# Shaping a nanobody against an ASCH domain

The target is an ASCH domain-containing protein from Candidatus Kentron sp. LFY, and the sequence used may be just one domain of it.

Target sequence: MRRISCHKTIDQVEIGTKTVTRRNGWKHARPGDLLLIVDKIRTRERVRGLAIVRVVKVTREPLLAITDEEVAREGFAGKSTEWFITMFTRDFVCTRDDMVTRVEWRYLWRSGKRKYEAKRVARRIGQFFEASTLQSMA

The site brings together a helical stretch and its following loop, which present arginine, aspartate and hydrophobic side chains, and polar strands and loops from nearer the N-terminus. The binder is a 117-residue nanobody.

Starting design: QVQLVESGGGLVQAGDSLRLSCAASGRDLSGFGMGWFRQAPGKERERVASISPDGSDIDYADSVKGRFTISRDNAKRTLYLQMNTLKPEDTAVYYCAARPGNSSFYWGQGTQVTVSS

The two are predicted to dock like this:
Amino acid sequence: MRRISCHKTIDQVEIGTKTVTRRNGWKHARPGDLLLIVDKIRTRERVRGLAIVRVVKVTREPLLAITDEEVAREGFAGKSTEWFITMFTRDFVCTRDDMVTRVEWRYLWRSGKRKYEAKRVARRIGQFFEASTLQSMA
Amino acid sequence: QVQLVESGGGLVQAGDSLRLSCAASGRDLSGFGMGWFRQAPGKERERVASISPDGSDIDYADSVKGRFTISRDNAKRTLYLQMNTLKPEDTAVYYCAARPGNSSFYWGQGTQVTVSS
């Protein structure tokens, strides 16, 4: 199961209000992909498993094309598009004209406020959704 | 007033590993994202990886995901790229980059990585 970090929007993942993320990579993400949302990508720290999601749509667009509605879906309700673009270009060393991958998902499982180790979530919860996917293909 | 200096490039065989370093001097970049870019002969410069200021969020190009690992040590003012399972397609000049605020990009001079088949 592929992992994706959402460090700035942990609360919004926990309550399920974040439904899209923009990335410079992830060009090969496809609808139907199963992702584990984690709180961070580190080799030496405990990593929380926040949610299991299924990708429903993948598109590419210029970063500057983001709308206010989309900023809210990113988990930053109340922030402007200018705020989002500035934060994104600062954090990921890119420009407003760069093409980004927009990944949209639906939630299958959420941790809520309990702190689960990502490895345990992948093993115990993720296997259920992988098995259910195989059964639904029949 | 930022200077970025890459090191650790070289000639290796396919399947080998290399670790690149980028030393930052002058302005403190701990509040800003950093990244690695590469440019092969006759091609445009492309993003390889980027890392948020505190290291918590990372983005990789699909071509390197699972093989390369970006990291940073803000106390040492150093950015790293661990490159595993190198392929001939990874041959390029690798550049360290930062974009503090809304300014232009700061670039290093680059370090050559050559992967023979």

Numbering runs sequentially along each chain, without an antibody numbering scheme. All structures and outcomes here are computed by a structural model, so they are plausible but untested. Each design is compared with the working design, meaning the best one so far.

## 1. G55D

The binder's Gly55, in CDR2, only grazes the target's Arg42. The computed result for G55D is much weaker binding.

No reliable pose emerges. An acid beside an arginine looks attractive, but glycine can adopt backbone angles that other residues resist, and this loop may need them.

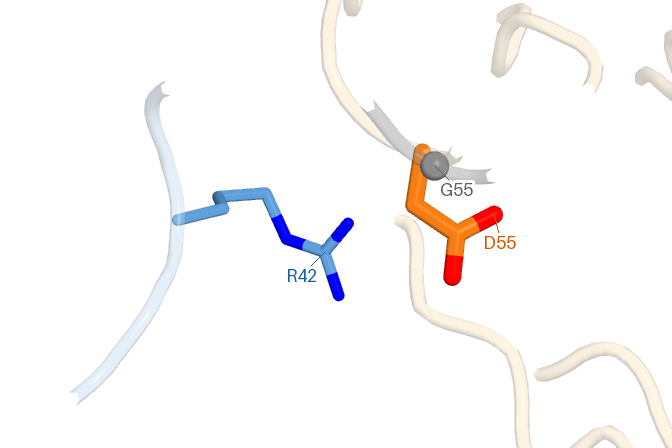
G55D near the target's Arg42, with the old side chain gray, the new one orange and target residues blue. The close-ups each come from a single predicted structure, whose polar contacts are dashed; only those that persist from model to model count as bonds in the text.

## 2. P53G

Pro53 of CDR2 rests against the target's Asp91. Introduced into this binder, P53G is a predicted setback.

The complex has no dependable geometry. Glycine removes both the ring's packing surface and its restraint on the backbone, and either loss could matter.

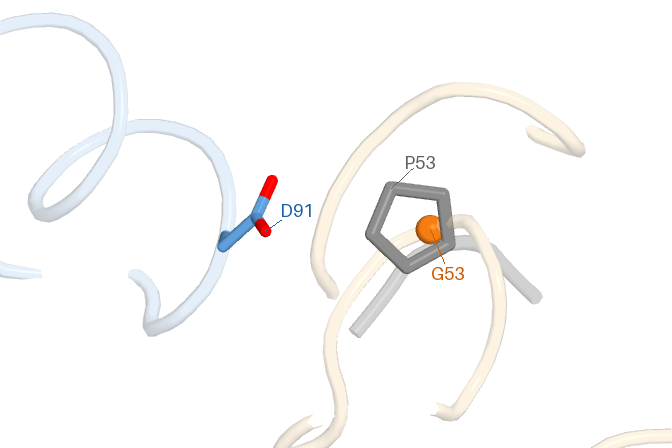
P53G beside the target's Asp91, overlaid on the earlier pose.

## 3. G33N and G55K

Gly33 of CDR1 forms a backbone-to-backbone hydrogen bond with the target's Arg90, while Gly55 lies at the edge of Arg42. Together, G33N and G55K are predicted to be strongly unfavorable.

The binder finds no convincing placement, and the blame cannot be divided. Still, both designs with a charge at position 55 fare badly, whatever its sign, which fits a need for glycine.

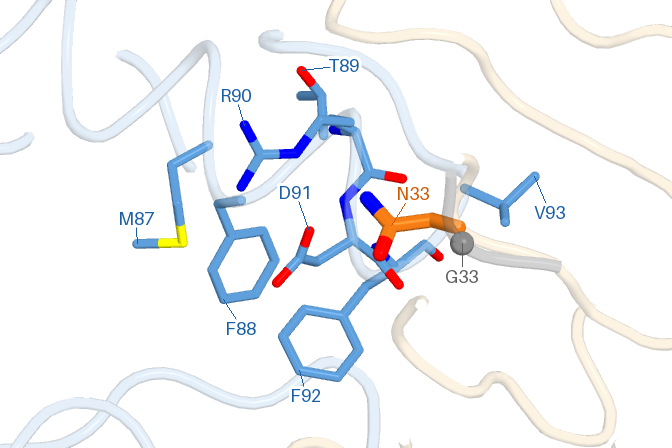
G33N with target residues Met87 through Val93, overlaid on the earlier pose.

## 4. S52K

Ser52 of CDR2 packs against the target's Asp91. If S52K is engineered in, the target is expected to find the binder a far looser partner.

No settled pose shows a salt bridge to Asp91. Lysine is probably too long for this space, and the target's nearby Arg23 may repel it.

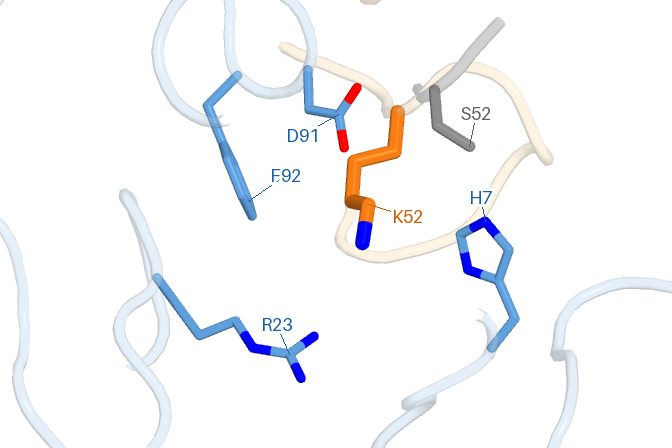
S52K among the target's His7, Arg23, Asp91 and Phe92.

## 5. G33E

G33E alone replaces the glycine that bonds to the backbone of the target's Arg90. The calculation gives much weaker binding.

The pose becomes uncertain. Two backbones this close likely leave little room for a side chain, and glutamate also brings negative charge toward the target's Asp91.

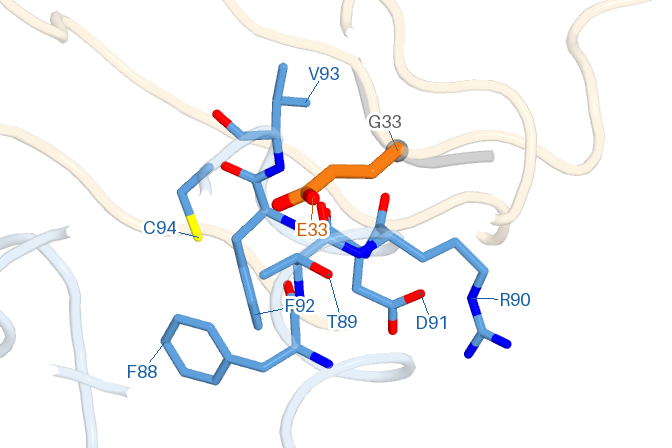
G33E with target residues Phe88 through Cys94, overlaid on the earlier pose.

## 6. G33I and D57L

G33I again replaces the partner of the target's Arg90. D57L removes a CDR2 aspartate that hydrogen-bonds to the target's Ser5 and His7 backbone and leans on Phe92. Introduced together, they are a roughly neutral change in the prediction.

The binder, however, docks differently: Ile33 meets the target's Phe128, and Leu57 meets Ile125 and Phe128. The greasy side chains seem to suit another patch, so this is no evidence that the original site accepts them. The working design stays as it is.

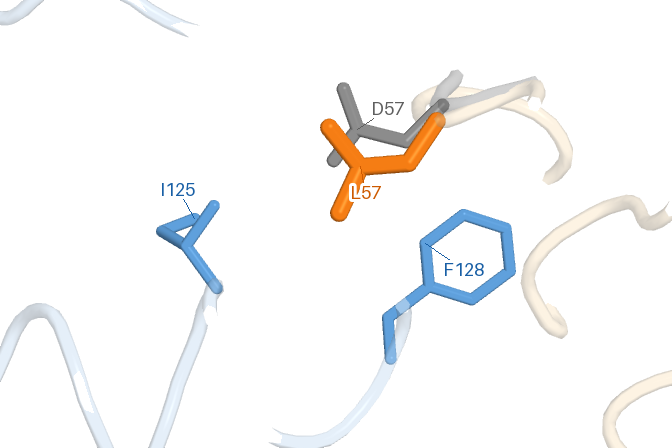
D57L with the target's Ile125 and Phe128, the old binder overlaid on the new pose.

## 7. I51L and D57N

The binder's Ile51 brushes the target's Asp91, and Asp57 contacts Ser5, His7 and Phe92. I51L with D57N is modelled as about neutral for binding.

Leu51 remains marginal. Asn57 keeps the Phe92 contact but hydrogen-bonds to Asp91 instead, which an amide can do as a donor. Elsewhere, the binder's Ser50, Pro53 and Arg99 gain contacts with Val93, Arg90 and the Thr89 backbone, respectively. Its Phe32 and Gly33 let go of Arg90, and its Arg47 loses the Val93 backbone. Gains and losses apparently cancel, and neither mutation is kept.

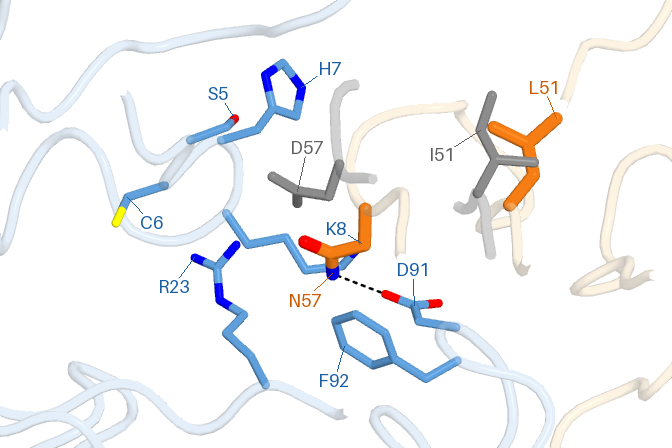
D57N and I51L, with target residues including Ser5, His7, Arg23, Asp91 and Phe92.

## 8. S50K

Ser50 of CDR2 lies against the target's Phe92. With S50K engineered in, the target is predicted to have a much looser partner.

No credible complex results. A long, charged side chain probably crowds the hydrophobic Phe92 and Val93, and burying its charge would be costly.

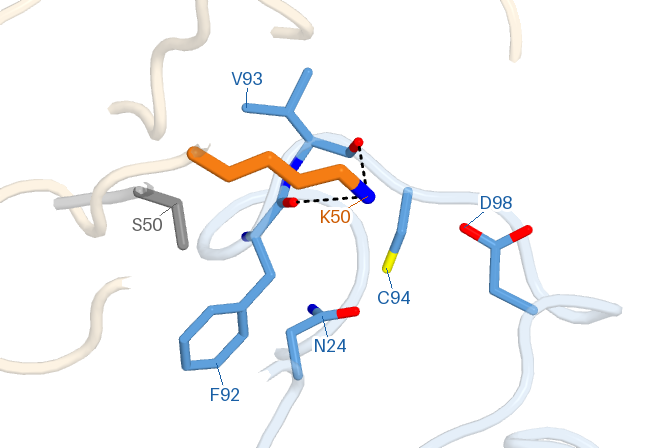
S50K among the target's Asn24, Phe92, Val93, Cys94 and Asp98.

## 9. P53L

P53L swaps the proline touching the target's Asp91 for a larger hydrophobic residue. Computed binding is far weaker.

The binder's position is unresolved. Since glycine also does poorly here, proline's compact shape and rigidity seem to matter more than hydrophobic surface alone.

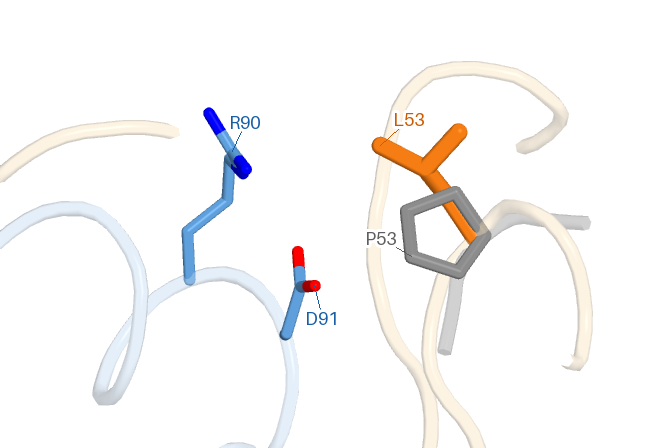
P53L beside the target's Arg90 and Asp91, overlaid on the earlier pose.

## 10. G35D

The binder's Gly35, at the end of CDR1, has only slight contact with the target's Val93. Introduced here, G35D is a large predicted setback.

There is no trustworthy pose to inspect. Glycine may simply leave space for Val93, whereas aspartate would push a charge against a nonpolar surface.

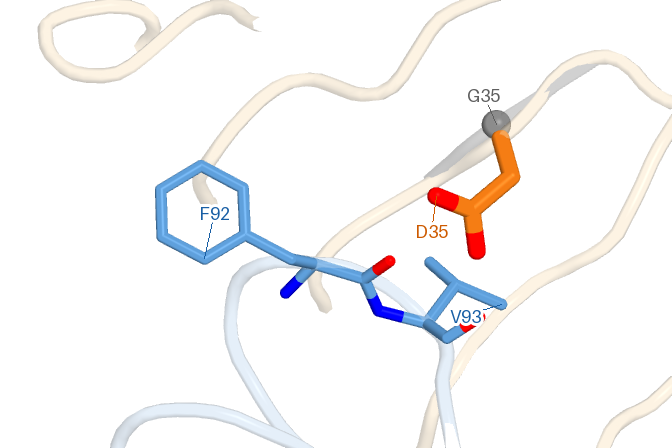
G35D near the target's Phe92 and Val93, overlaid on the earlier pose.

## 11. G31N and A98I

Gly31 of CDR1 skims the target's Arg90, and Ala98 of CDR3 skims Val93. G31N with A98I is predicted to be favorable for binding.

Asn31 hydrogen-bonds to Arg90 through its own backbone, while Ile98 still hardly reaches Val93. CDR2 also adjusts: Asp54, Asp57 and Asp59 gain packing on the target's His7, Arg23 and Gly25, respectively. Ser50 leaves Phe92, Ser56 leaves His7, and Asp57 loses its bond to Ser5. The benefit may come from reseating the loops, though neither mutation can be credited alone. This becomes the working design.

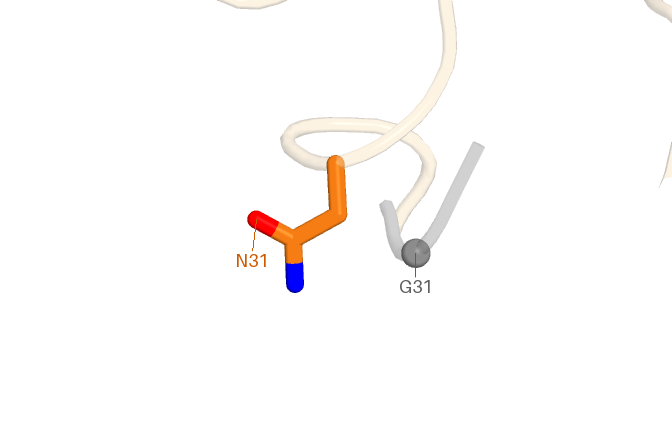
G31N, with no target residue close enough to be drawn.

## 12. D57Y and I98V

The binder's Asp57 now packs on the target's Arg23 and Phe92 and hydrogen-bonds to the Gly25 backbone. Ile98 is just within reach of Val93. If D57Y and I98V are engineered in, the target is expected to find a far looser partner.

No clear pose survives. A bulky ring in a close polar space is the likelier culprit, but the trimming of Ile98 is not tested separately.

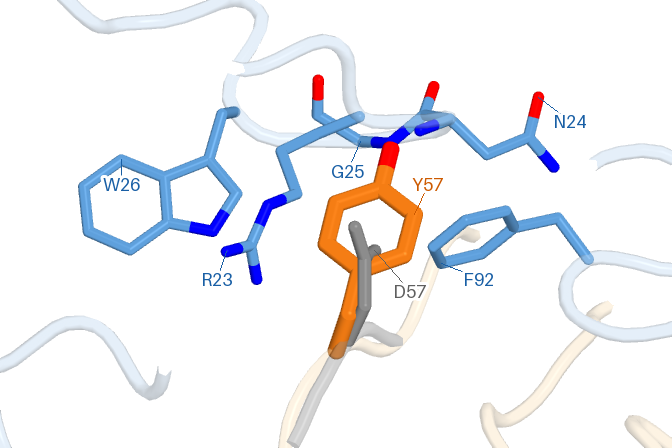
D57Y with the target's Arg23 through Trp26 and Phe92, overlaid on the earlier pose.

## 13. L29I

Leu29 of CDR1 makes no lasting contact with the target. For L29I, the computation gives weaker binding.

Ile29 makes none either, yet the binder's Asn31 loses its bond to Arg90, and Asn102 of CDR3 loses one to Thr86. Leucine may support the loops from behind in a way that its beta-branched isomer cannot. Leu29 stays.

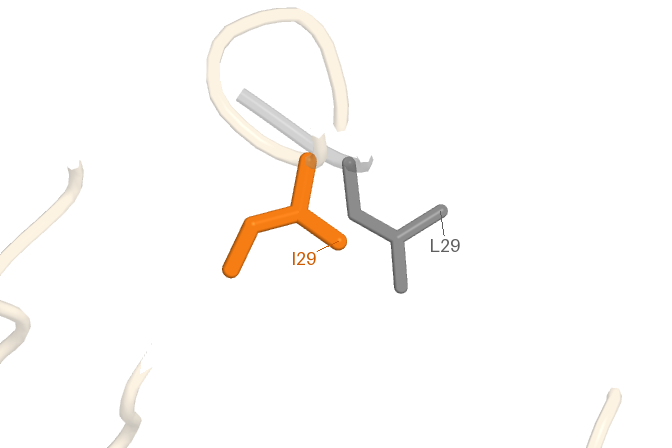
L29I, with no target residue near enough to be drawn.

## 14. I58T

Ile58 of CDR2 only lightly touches the target's Gly25 and Arg42. Introduced into the working design, I58T is a predicted improvement.

Thr58 has no persistent target contact, and the binder's Asp54 stops packing on His7, so the contacts do not explain the gain. I58T is carried forward alongside G31N and A98I.

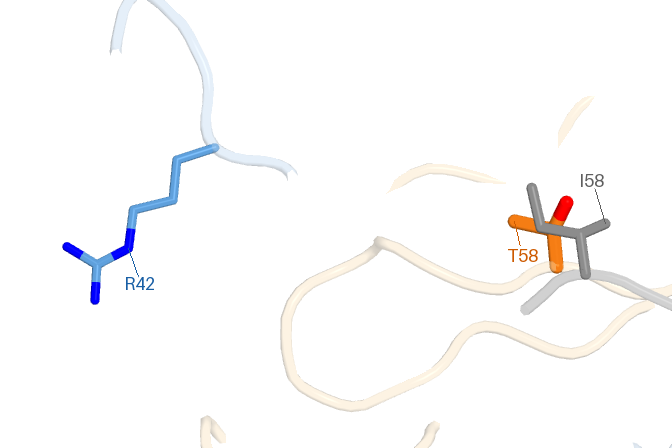
I58T with the target's Arg42.

## 15. D54S and D57S

The binder's Asp54 now just grazes the target's Ser5, His7, Lys40 and Ile41. Asp57 forms a salt bridge with Arg23 and packs on Phe92. D54S with D57S is predicted to be highly unfavorable.

The binder has no well-defined placement. Stripping both acids from a loop facing Arg23 and Lys40 plausibly costs electrostatic attraction. Charge at position 57 may not be the whole story, since the earlier design with Asn57 holds level.

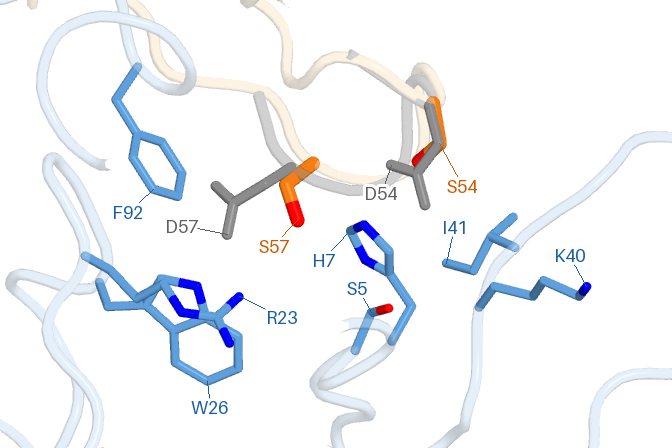
D57S and D54S, with target residues including Ser5, Arg23, Lys40 and Phe92, overlaid on the earlier pose.

## 16. S56M

Ser56 of CDR2 packs against the target's Ile41. If S56M is engineered in, the target is predicted to find the binder a tighter partner.

Met56 instead lies against Ser5 and Lys40. Its long, flexible side chain can probably spread over these strand residues, including the hydrocarbon stem of the lysine. The mutation is kept.

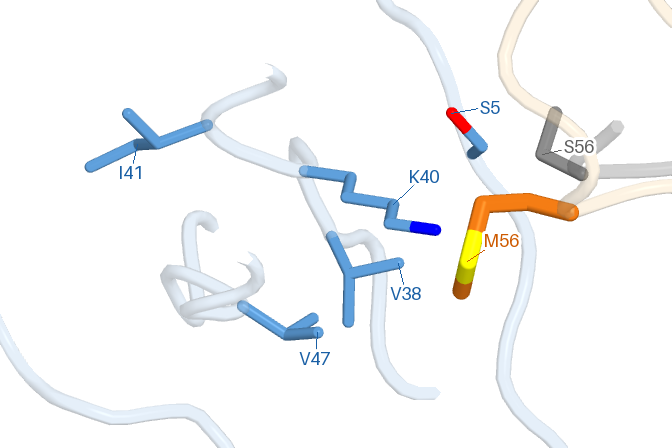
S56M among the target's Ser5, Val38, Lys40, Ile41 and Val47.

## What this target wants from a binder

The best design carries G31N, S56M, I58T and A98I. It is predicted to bind far better than the starting design, with a confidently modelled interface.

Final design: QVQLVESGGGLVQAGDSLRLSCAASGRDLSNFGMGWFRQAPGKERERVASISPDGMDTDYADSVKGRFTISRDNAKRTLYLQMNTLKPEDTAVYYCAIRPGNSSFYWGQGTQVTVSS

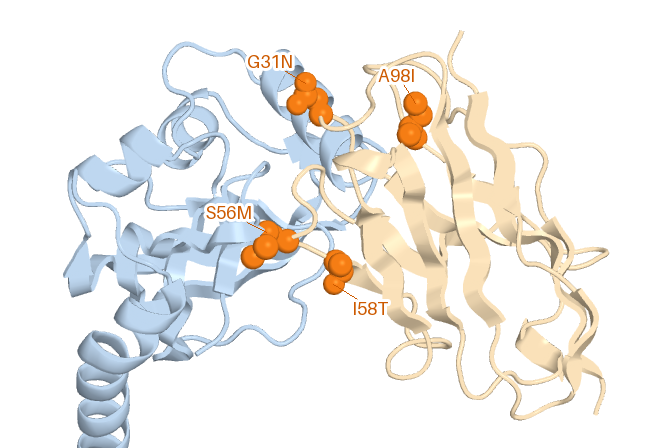
The final complex, with the target pale blue, the binder pale orange and side chains that differ from the start as orange spheres.

The predictions favor a close fit along the target's Arg90 to Thr95. The binder's Phe32 and the Gly33 backbone hold Arg90, Pro53 rests on Asp91, and Arg47 bonds to the Phe92 backbone. Phe37, Ser50 and Phe105 cover Val93. From CDR3, Arg99 reaches Thr89, Cys94 and Thr95, and Asn102 bonds to Thr86.

Toward the basic part of the site, they favor acidic and polar groups. The binder's Asp57 pairs with Arg23, bonds to Trp26 and packs on Phe92. Asp28 and Ser30 engage Arg42, Asp54 bonds to Ser5, and Asp59 lies on Asn24 and Gly25. Beside these, flexible nonpolar Met56 suits Ser5 and Lys40.

The predictions also favor keeping glycine at binder positions 33, 35 and 55, serine at 50 and 52, proline at 53 and leucine at 29, with threonine at 58 and the Asn31 and Ile98 pair. They argue against putting long or charged side chains at those glycines and serines, even with an opposite charge nearby, and against removing Asp54 and Asp57 together.